Biochemist: The target is the pilus assembly protein PilZ from Desulfovibrio.

Target sequence: MNSFEFSIGGEESARRAFRAQVPGLEVWVAEHDAAYSVKDVSATGLAVQTQGKPFKEGQSVHLDMMISKRLFISQLPCKVVRVLASGVVAFDFLELDRRQEARLDKLVLEVQKRSIAKKRTGLEED

Starting minibinder: NREKLLRLFRIALEAAKKKGDIENMQDVYFAFYRLIRKLGFSAEERNKIMDAANDIYDEVAAQ

Predicted complex (target, then binder):
Amino acid sequence: MNSFEFSIGGEESARRAFRAQVPGLEVWVAEHDAAYSVKDVSATGLAVQTQGKPFKEGQSVHLDMMISKRLFISQLPCKVVRVLASGVVAFDFLELDRRQEARLDKLVLEVQKRSIAKKRTGLEED
Amino acid sequence: NREKLLRLFRIALEAAKKKGDIENMQDVYFAFYRLIRKLGFSAEERNKIMDAANDIYDEVAAQ
């Protein structure tokens, strides 16, 4: 994360670049009947851990985002942009609808806010 | 007929909770989502159903 400071209108590119780590975040792929653990997520994409190379670069797919096994955002349109030898797969979001974008932004912002708040309280006695 | 679907979901979820196994409740939830995906609802209606299902899940889990 290059910047986590926010001001009205001026910090949007830094917000979009922030990659959040969210405990319990998974994506479910109906065609695979499988869920994959999300390593990080941002306003523009996400990365997952896989085994057995279930995705190919350039593939389009819809991902159901789950938090603690409950649906958070359904059917995110994504494109596979990298498949690493480690099994990590990076996705870019394609065109999101308004609800998907709002929920994604809220999640990323919430994690970013907690990171900023932890830094401030870490300077003060809890 | 989403009200009937949500009522049946609550019944199944409460039964799973009585067994005292969080994985059973999660299995009921996931089975419900798979069913809702197959029933041909619009994206908007499916979102409303699953938002309500999440509320029901939280309510039952808190009992």

Structural biologist: All structures here are predicted, and every effect on binding reflects a model's judgment of the interface, not a measurement.

Biochemist: What happens when the binder takes Y33R, R37S and Y57L?

Structural biologist: It is far less likely to bind, by the model, and has no reliable pose. In the parent sequence, Y33 and R37 on helix 2 both touch target W28 and pair with target D64, through a hydrogen bond and a salt bridge respectively. Y57 on helix 3 rests against target R70. Replacing both rings and shortening R37 probably removes too much support.

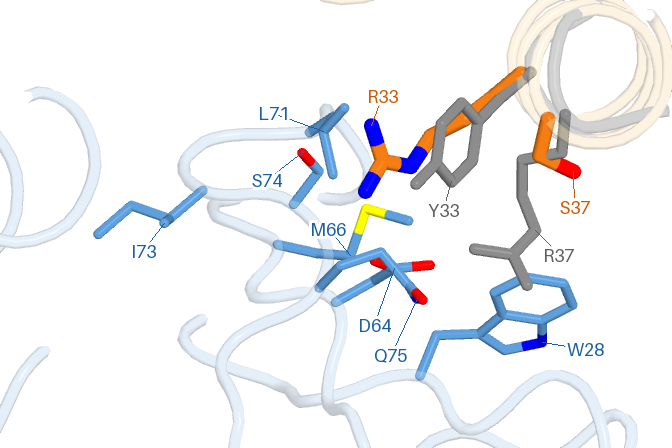
Y33R and R37S overlaid on the parent pose near target W28, D64, M66 and L71, with old side chains gray, new ones orange and target residues blue. These views use one predicted model apiece and draw its polar contacts as dashes; the description keeps to bonds found in a majority of the models.

Biochemist: And R37E, D51H and D58E?

Structural biologist: This mutant badly underperforms in silico, with no dependable placement. All three original residues form salt bridges: R37 with target D64, D51 with target R99 and R103, and D58 with target R70. Putting an acid opposite D64 and removing one opposite the arginines could each be costly.

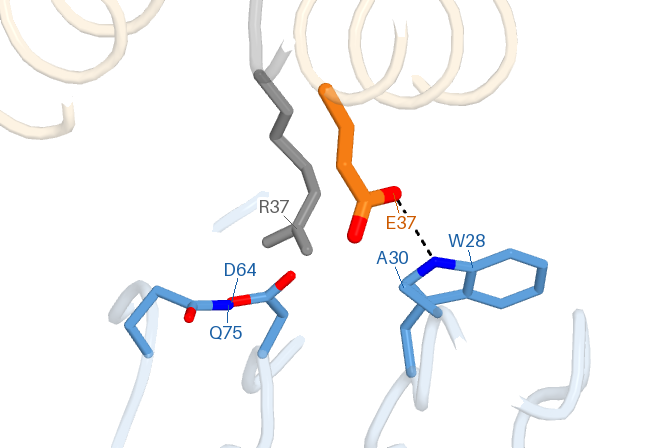
R37E with target W28, A30, D64 and Q75.

Biochemist: How about Q26D with Y57H?

Structural biologist: The modelled interaction gets stronger, and this becomes the parent sequence. Position 26 on helix 2 still touches target K69, and the ring at 57 still meets target R70. Aspartate may suit the nearby positive charge, but no new salt bridge appears, and neither change can be credited alone.

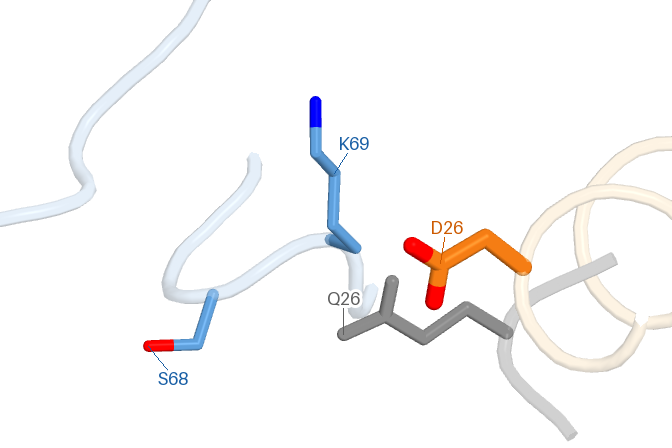
Q26D beside target S68 and K69.

Biochemist: What do F30K, N54Q and H57L do?

Structural biologist: They make binding less likely, by the model. F30 touches target W28, M66 and K69, whereas lysine keeps only W28. Q54 gives up asparagine's hydrogen bond to the target L71 backbone and lies against target R70, as does L57. Binder Y33 loses target M66 and binder D51 loses target R103, and new polar contacts elsewhere apparently don't compensate.

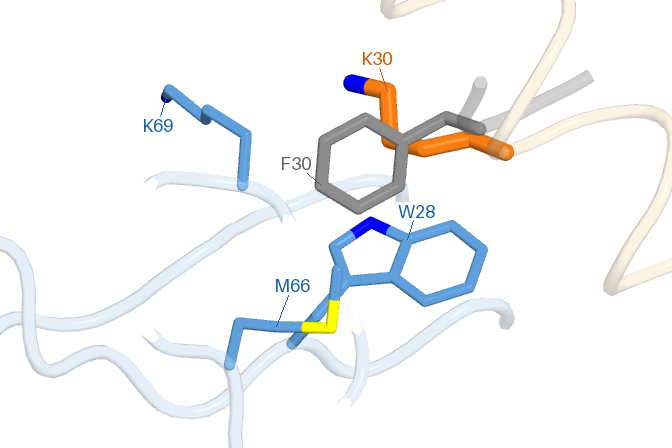
F30K with target W28, M66 and K69.

Biochemist: What about D26W, Y29R and R34N, all on helix 2?

Structural biologist: The modelled interaction gets much weaker, and the pose is uncertain. Y29 normally lies against target R70 and hydrogen-bonds to the target L71 backbone, while R34 forms a salt bridge with target D33. The mutant removes both side chains and adds positive charge near target K69 and R70, plausibly a poor match.

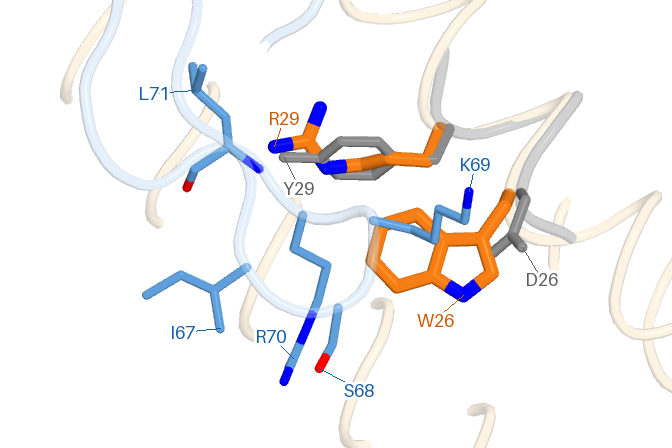
D26W and Y29R overlaid on the parent pose near target K69, R70 and L71.

Biochemist: And R34V alone?

Structural biologist: It underperforms heavily in silico. Valine still touches target W28 but cannot make the salt bridge to target D33. The contacts of binder F30 with target K69 and binder D51 with target R103 also disappear. Position 34 seems to need reach and positive charge.

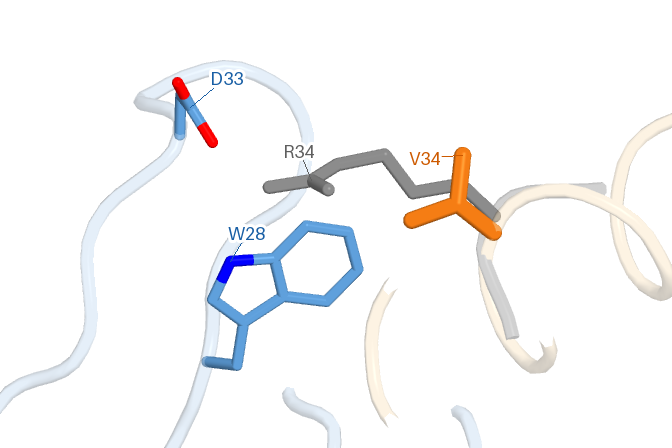
R34V with target W28 and D33.

Biochemist: What does D51N do?

Structural biologist: By the model, binding becomes far less likely, and no convincing pose remains. Asparagine is about the size of aspartate but neutral, which suggests that the charge pairing with target R99 and R103 is a key anchor.

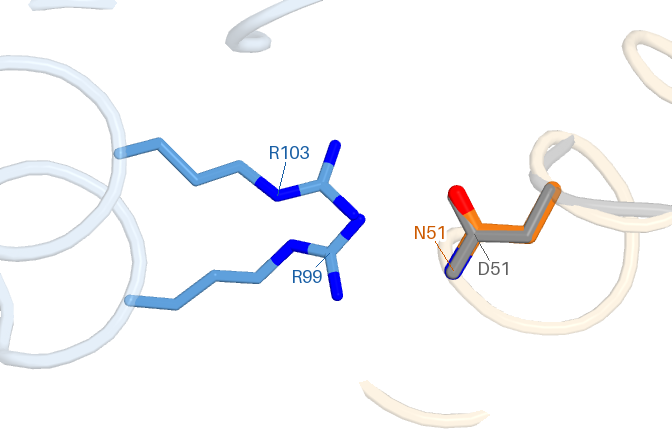
D51N overlaid on the parent pose beside target R99 and R103.

Biochemist: How does Y33V with D51S fare?

Structural biologist: Much worse in silico, without a trustworthy pose. Valine lacks the ring that spans target W28, M66 and L71 and the hydroxyl that bonds to target D64. Serine removes the charge at 51, which might be enough by itself to explain the result.

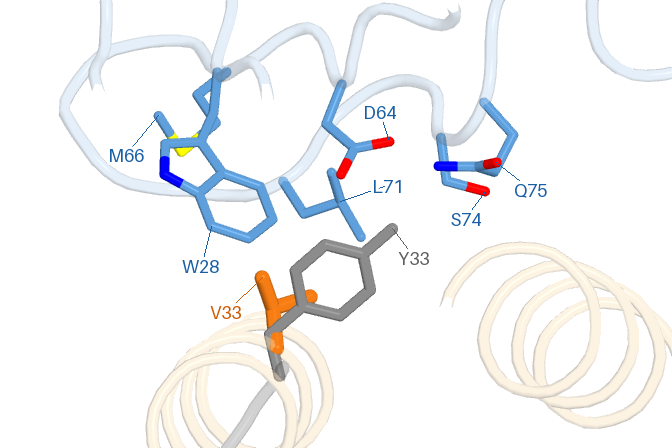
Y33V with target W28, D64, M66 and L71.

Biochemist: And H57W?

Structural biologist: It outperforms the parent sequence in silico and takes its place. Both rings lie against target R70, but tryptophan offers a broader, electron-rich face, which probably suits arginine's flat, positive end better.

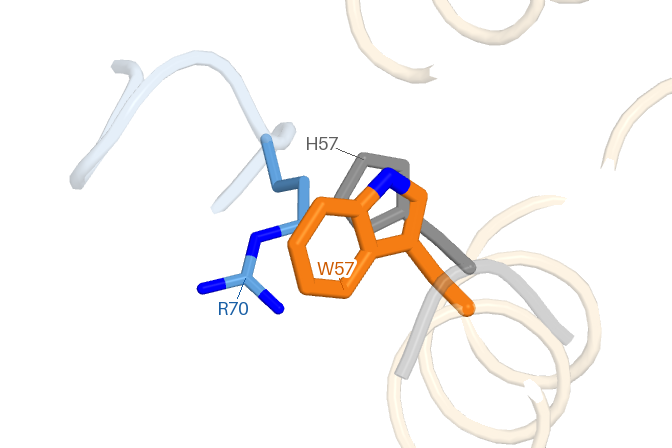
H57W beside target R70.

Biochemist: What happens with N47E on helix 3?

Structural biologist: The modelled interaction weakens sharply. N47 hydrogen-bonds to target S74 and touches target R99. Glutamate loses that hydrogen bond and forms salt bridges with target R99 and R103. Those arginines already pair with binder D51, so a second acid may add little while sacrificing the link to S74.

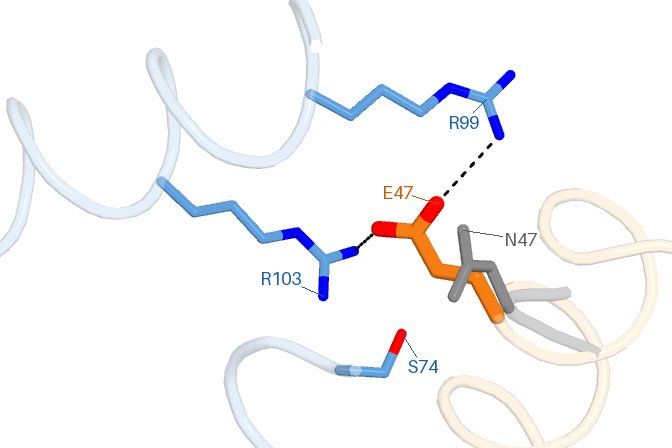
N47E with target S74, R99 and R103.

Biochemist: And D26E?

Structural biologist: That mutant is less likely to bind, by the model. Both acids touch target K69, so the contacts don't explain the difference. Perhaps the shorter side chain holds its charge in a better spot.

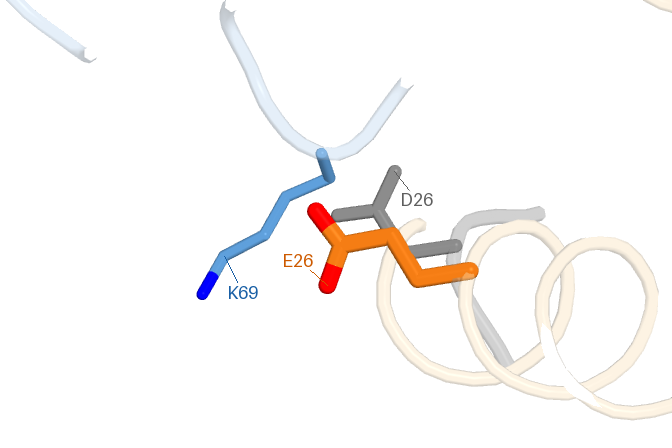
D26E beside target K69.

Biochemist: What about Y29H, Y33G and D51E?

Structural biologist: Together they underperform by a wide margin in silico, leaving the placement unresolved. Histidine may not reach the target L71 backbone as Y29 does, and glycine removes all of Y33's packing while tending to destabilize a helix. E51 keeps its charge, but its own effect can't be separated.

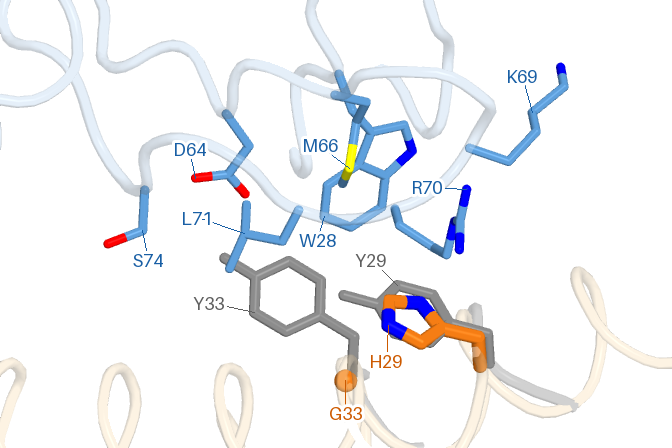
Y33G and Y29H overlaid on the parent pose near target W28, D64, M66, R70 and L71.

Biochemist: And R34K combined with N47E?

Structural biologist: The modelled interaction is much weaker. Lysine preserves arginine's contact with target W28 and its salt bridge to target D33. E47 pairs with target R99 but again loses target S74, and since N47E is harmful alone, it is the likelier cause.

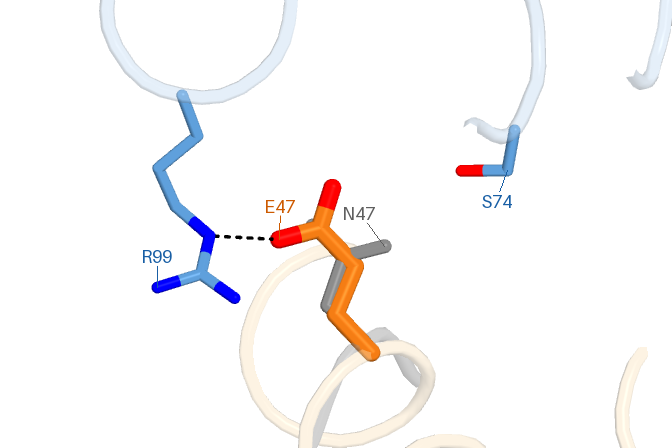
N47E with target S74 and R99.

Biochemist: How about Y29L, F30W and N47F?

Structural biologist: The model finds this mutant far less likely to bind and cannot place it securely. Leucine and phenylalanine cannot supply the side-chain hydrogen bonds to target L71 and S74, and tryptophan may crowd the spot where F30 meets target W28 and M66.

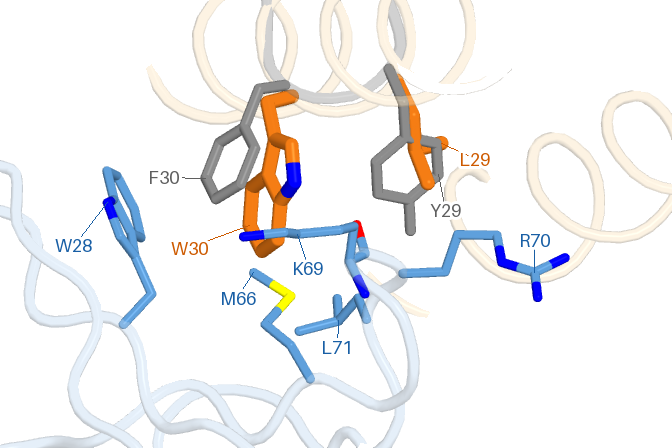
F30W and Y29L overlaid on the parent pose near target W28, M66, R70 and L71.

Biochemist: What does A43Q do, on helix 3?

Structural biologist: It performs about the same in silico, so the parent sequence stays. Alanine has no consistent target contact, while glutamine reaches target S74 with a hydrogen bond. That bond may gain little over contact with water.

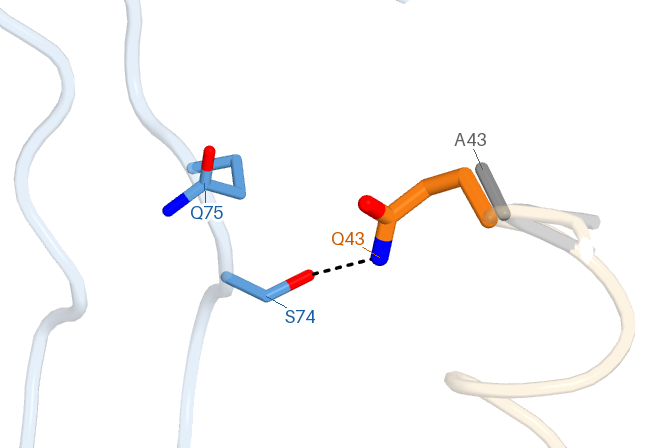
A43Q with target S74 and Q75.

Biochemist: And F30L, R34K and A43Q together?

Structural biologist: This mutant is more likely to bind, by the model, and becomes the parent sequence. L30 keeps target W28 but lets go of M66, K34 retains arginine's contacts with target W28 and D33, and Q43 only grazes target S74 and Q75. The contacts show no obvious gain. Since A43Q alone is neutral, the benefit may come from 30, 34 or the combination.

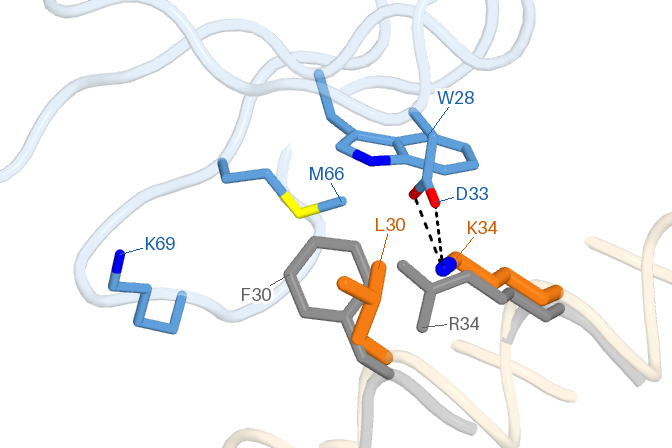
R34K and F30L with target W28, D33, M66 and K69.

Biochemist: What about L30F, Q43P and W57F?

Structural biologist: The modelled interaction gets weaker. F30 regains target M66, P43 has no lasting contact, and F57 offers target R70 a smaller ring. Binder Y29 also loses its packing against target L71. The smaller ring or proline's effect on the helix could contribute, but neither is tested alone.

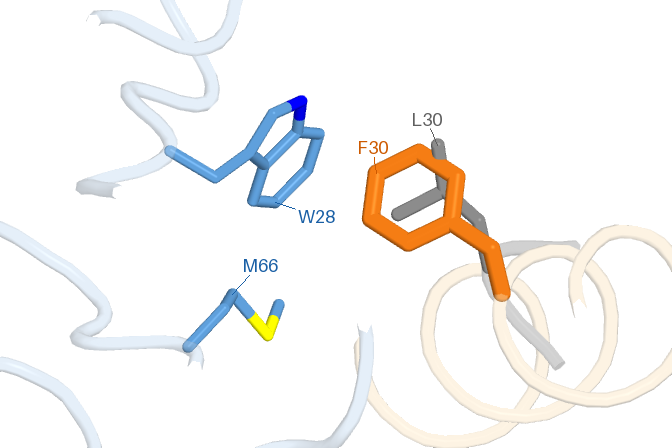
L30F with target W28 and M66.

Biochemist: Which design comes out best overall?

Structural biologist: The one carrying Q26D, F30L, R34K, A43Q and Y57W relative to the start. It far outperforms the starting design in silico, and its interface is predicted with confidence.

Final sequence: NREKLLRLFRIALEAAKKKGDIENMDDVYLAFYKLIRKLGFSQEERNKIMDAANDIWDEVAAQ

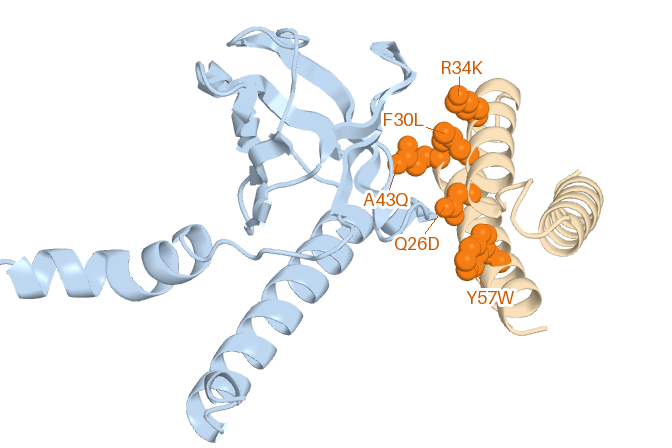
The final complex, with the target pale blue, the binder pale orange and side chains that differ from the start as orange spheres.

Biochemist: So what does this target want from a binder?

Structural biologist: The predictions favor two helices that combine packing with well-placed charges. On helix 2, Y33 covers target W28, M66 and L71 and hydrogen-bonds to D64, Y29 bonds to the target L71 backbone, and L30 touches W28. Long, positive side chains at 34 and 37 pair with target D33 and D64, while aspartate does better than glutamate at 26, beside target K69.

On helix 3, they favor D51 opposite target R99 and R103, neutral N47 bonded to target S74, and tryptophan at 57 against target R70. M50 and N54 also hold target L71, and D58 pairs with R70, though none of these is tested alone.

The clearest things to avoid are neutralizing 51, putting a short hydrophobic residue at 34 and placing glutamate at 47. Replacing Y29, Y33 or R37 also looks risky, although that evidence comes only from combined changes.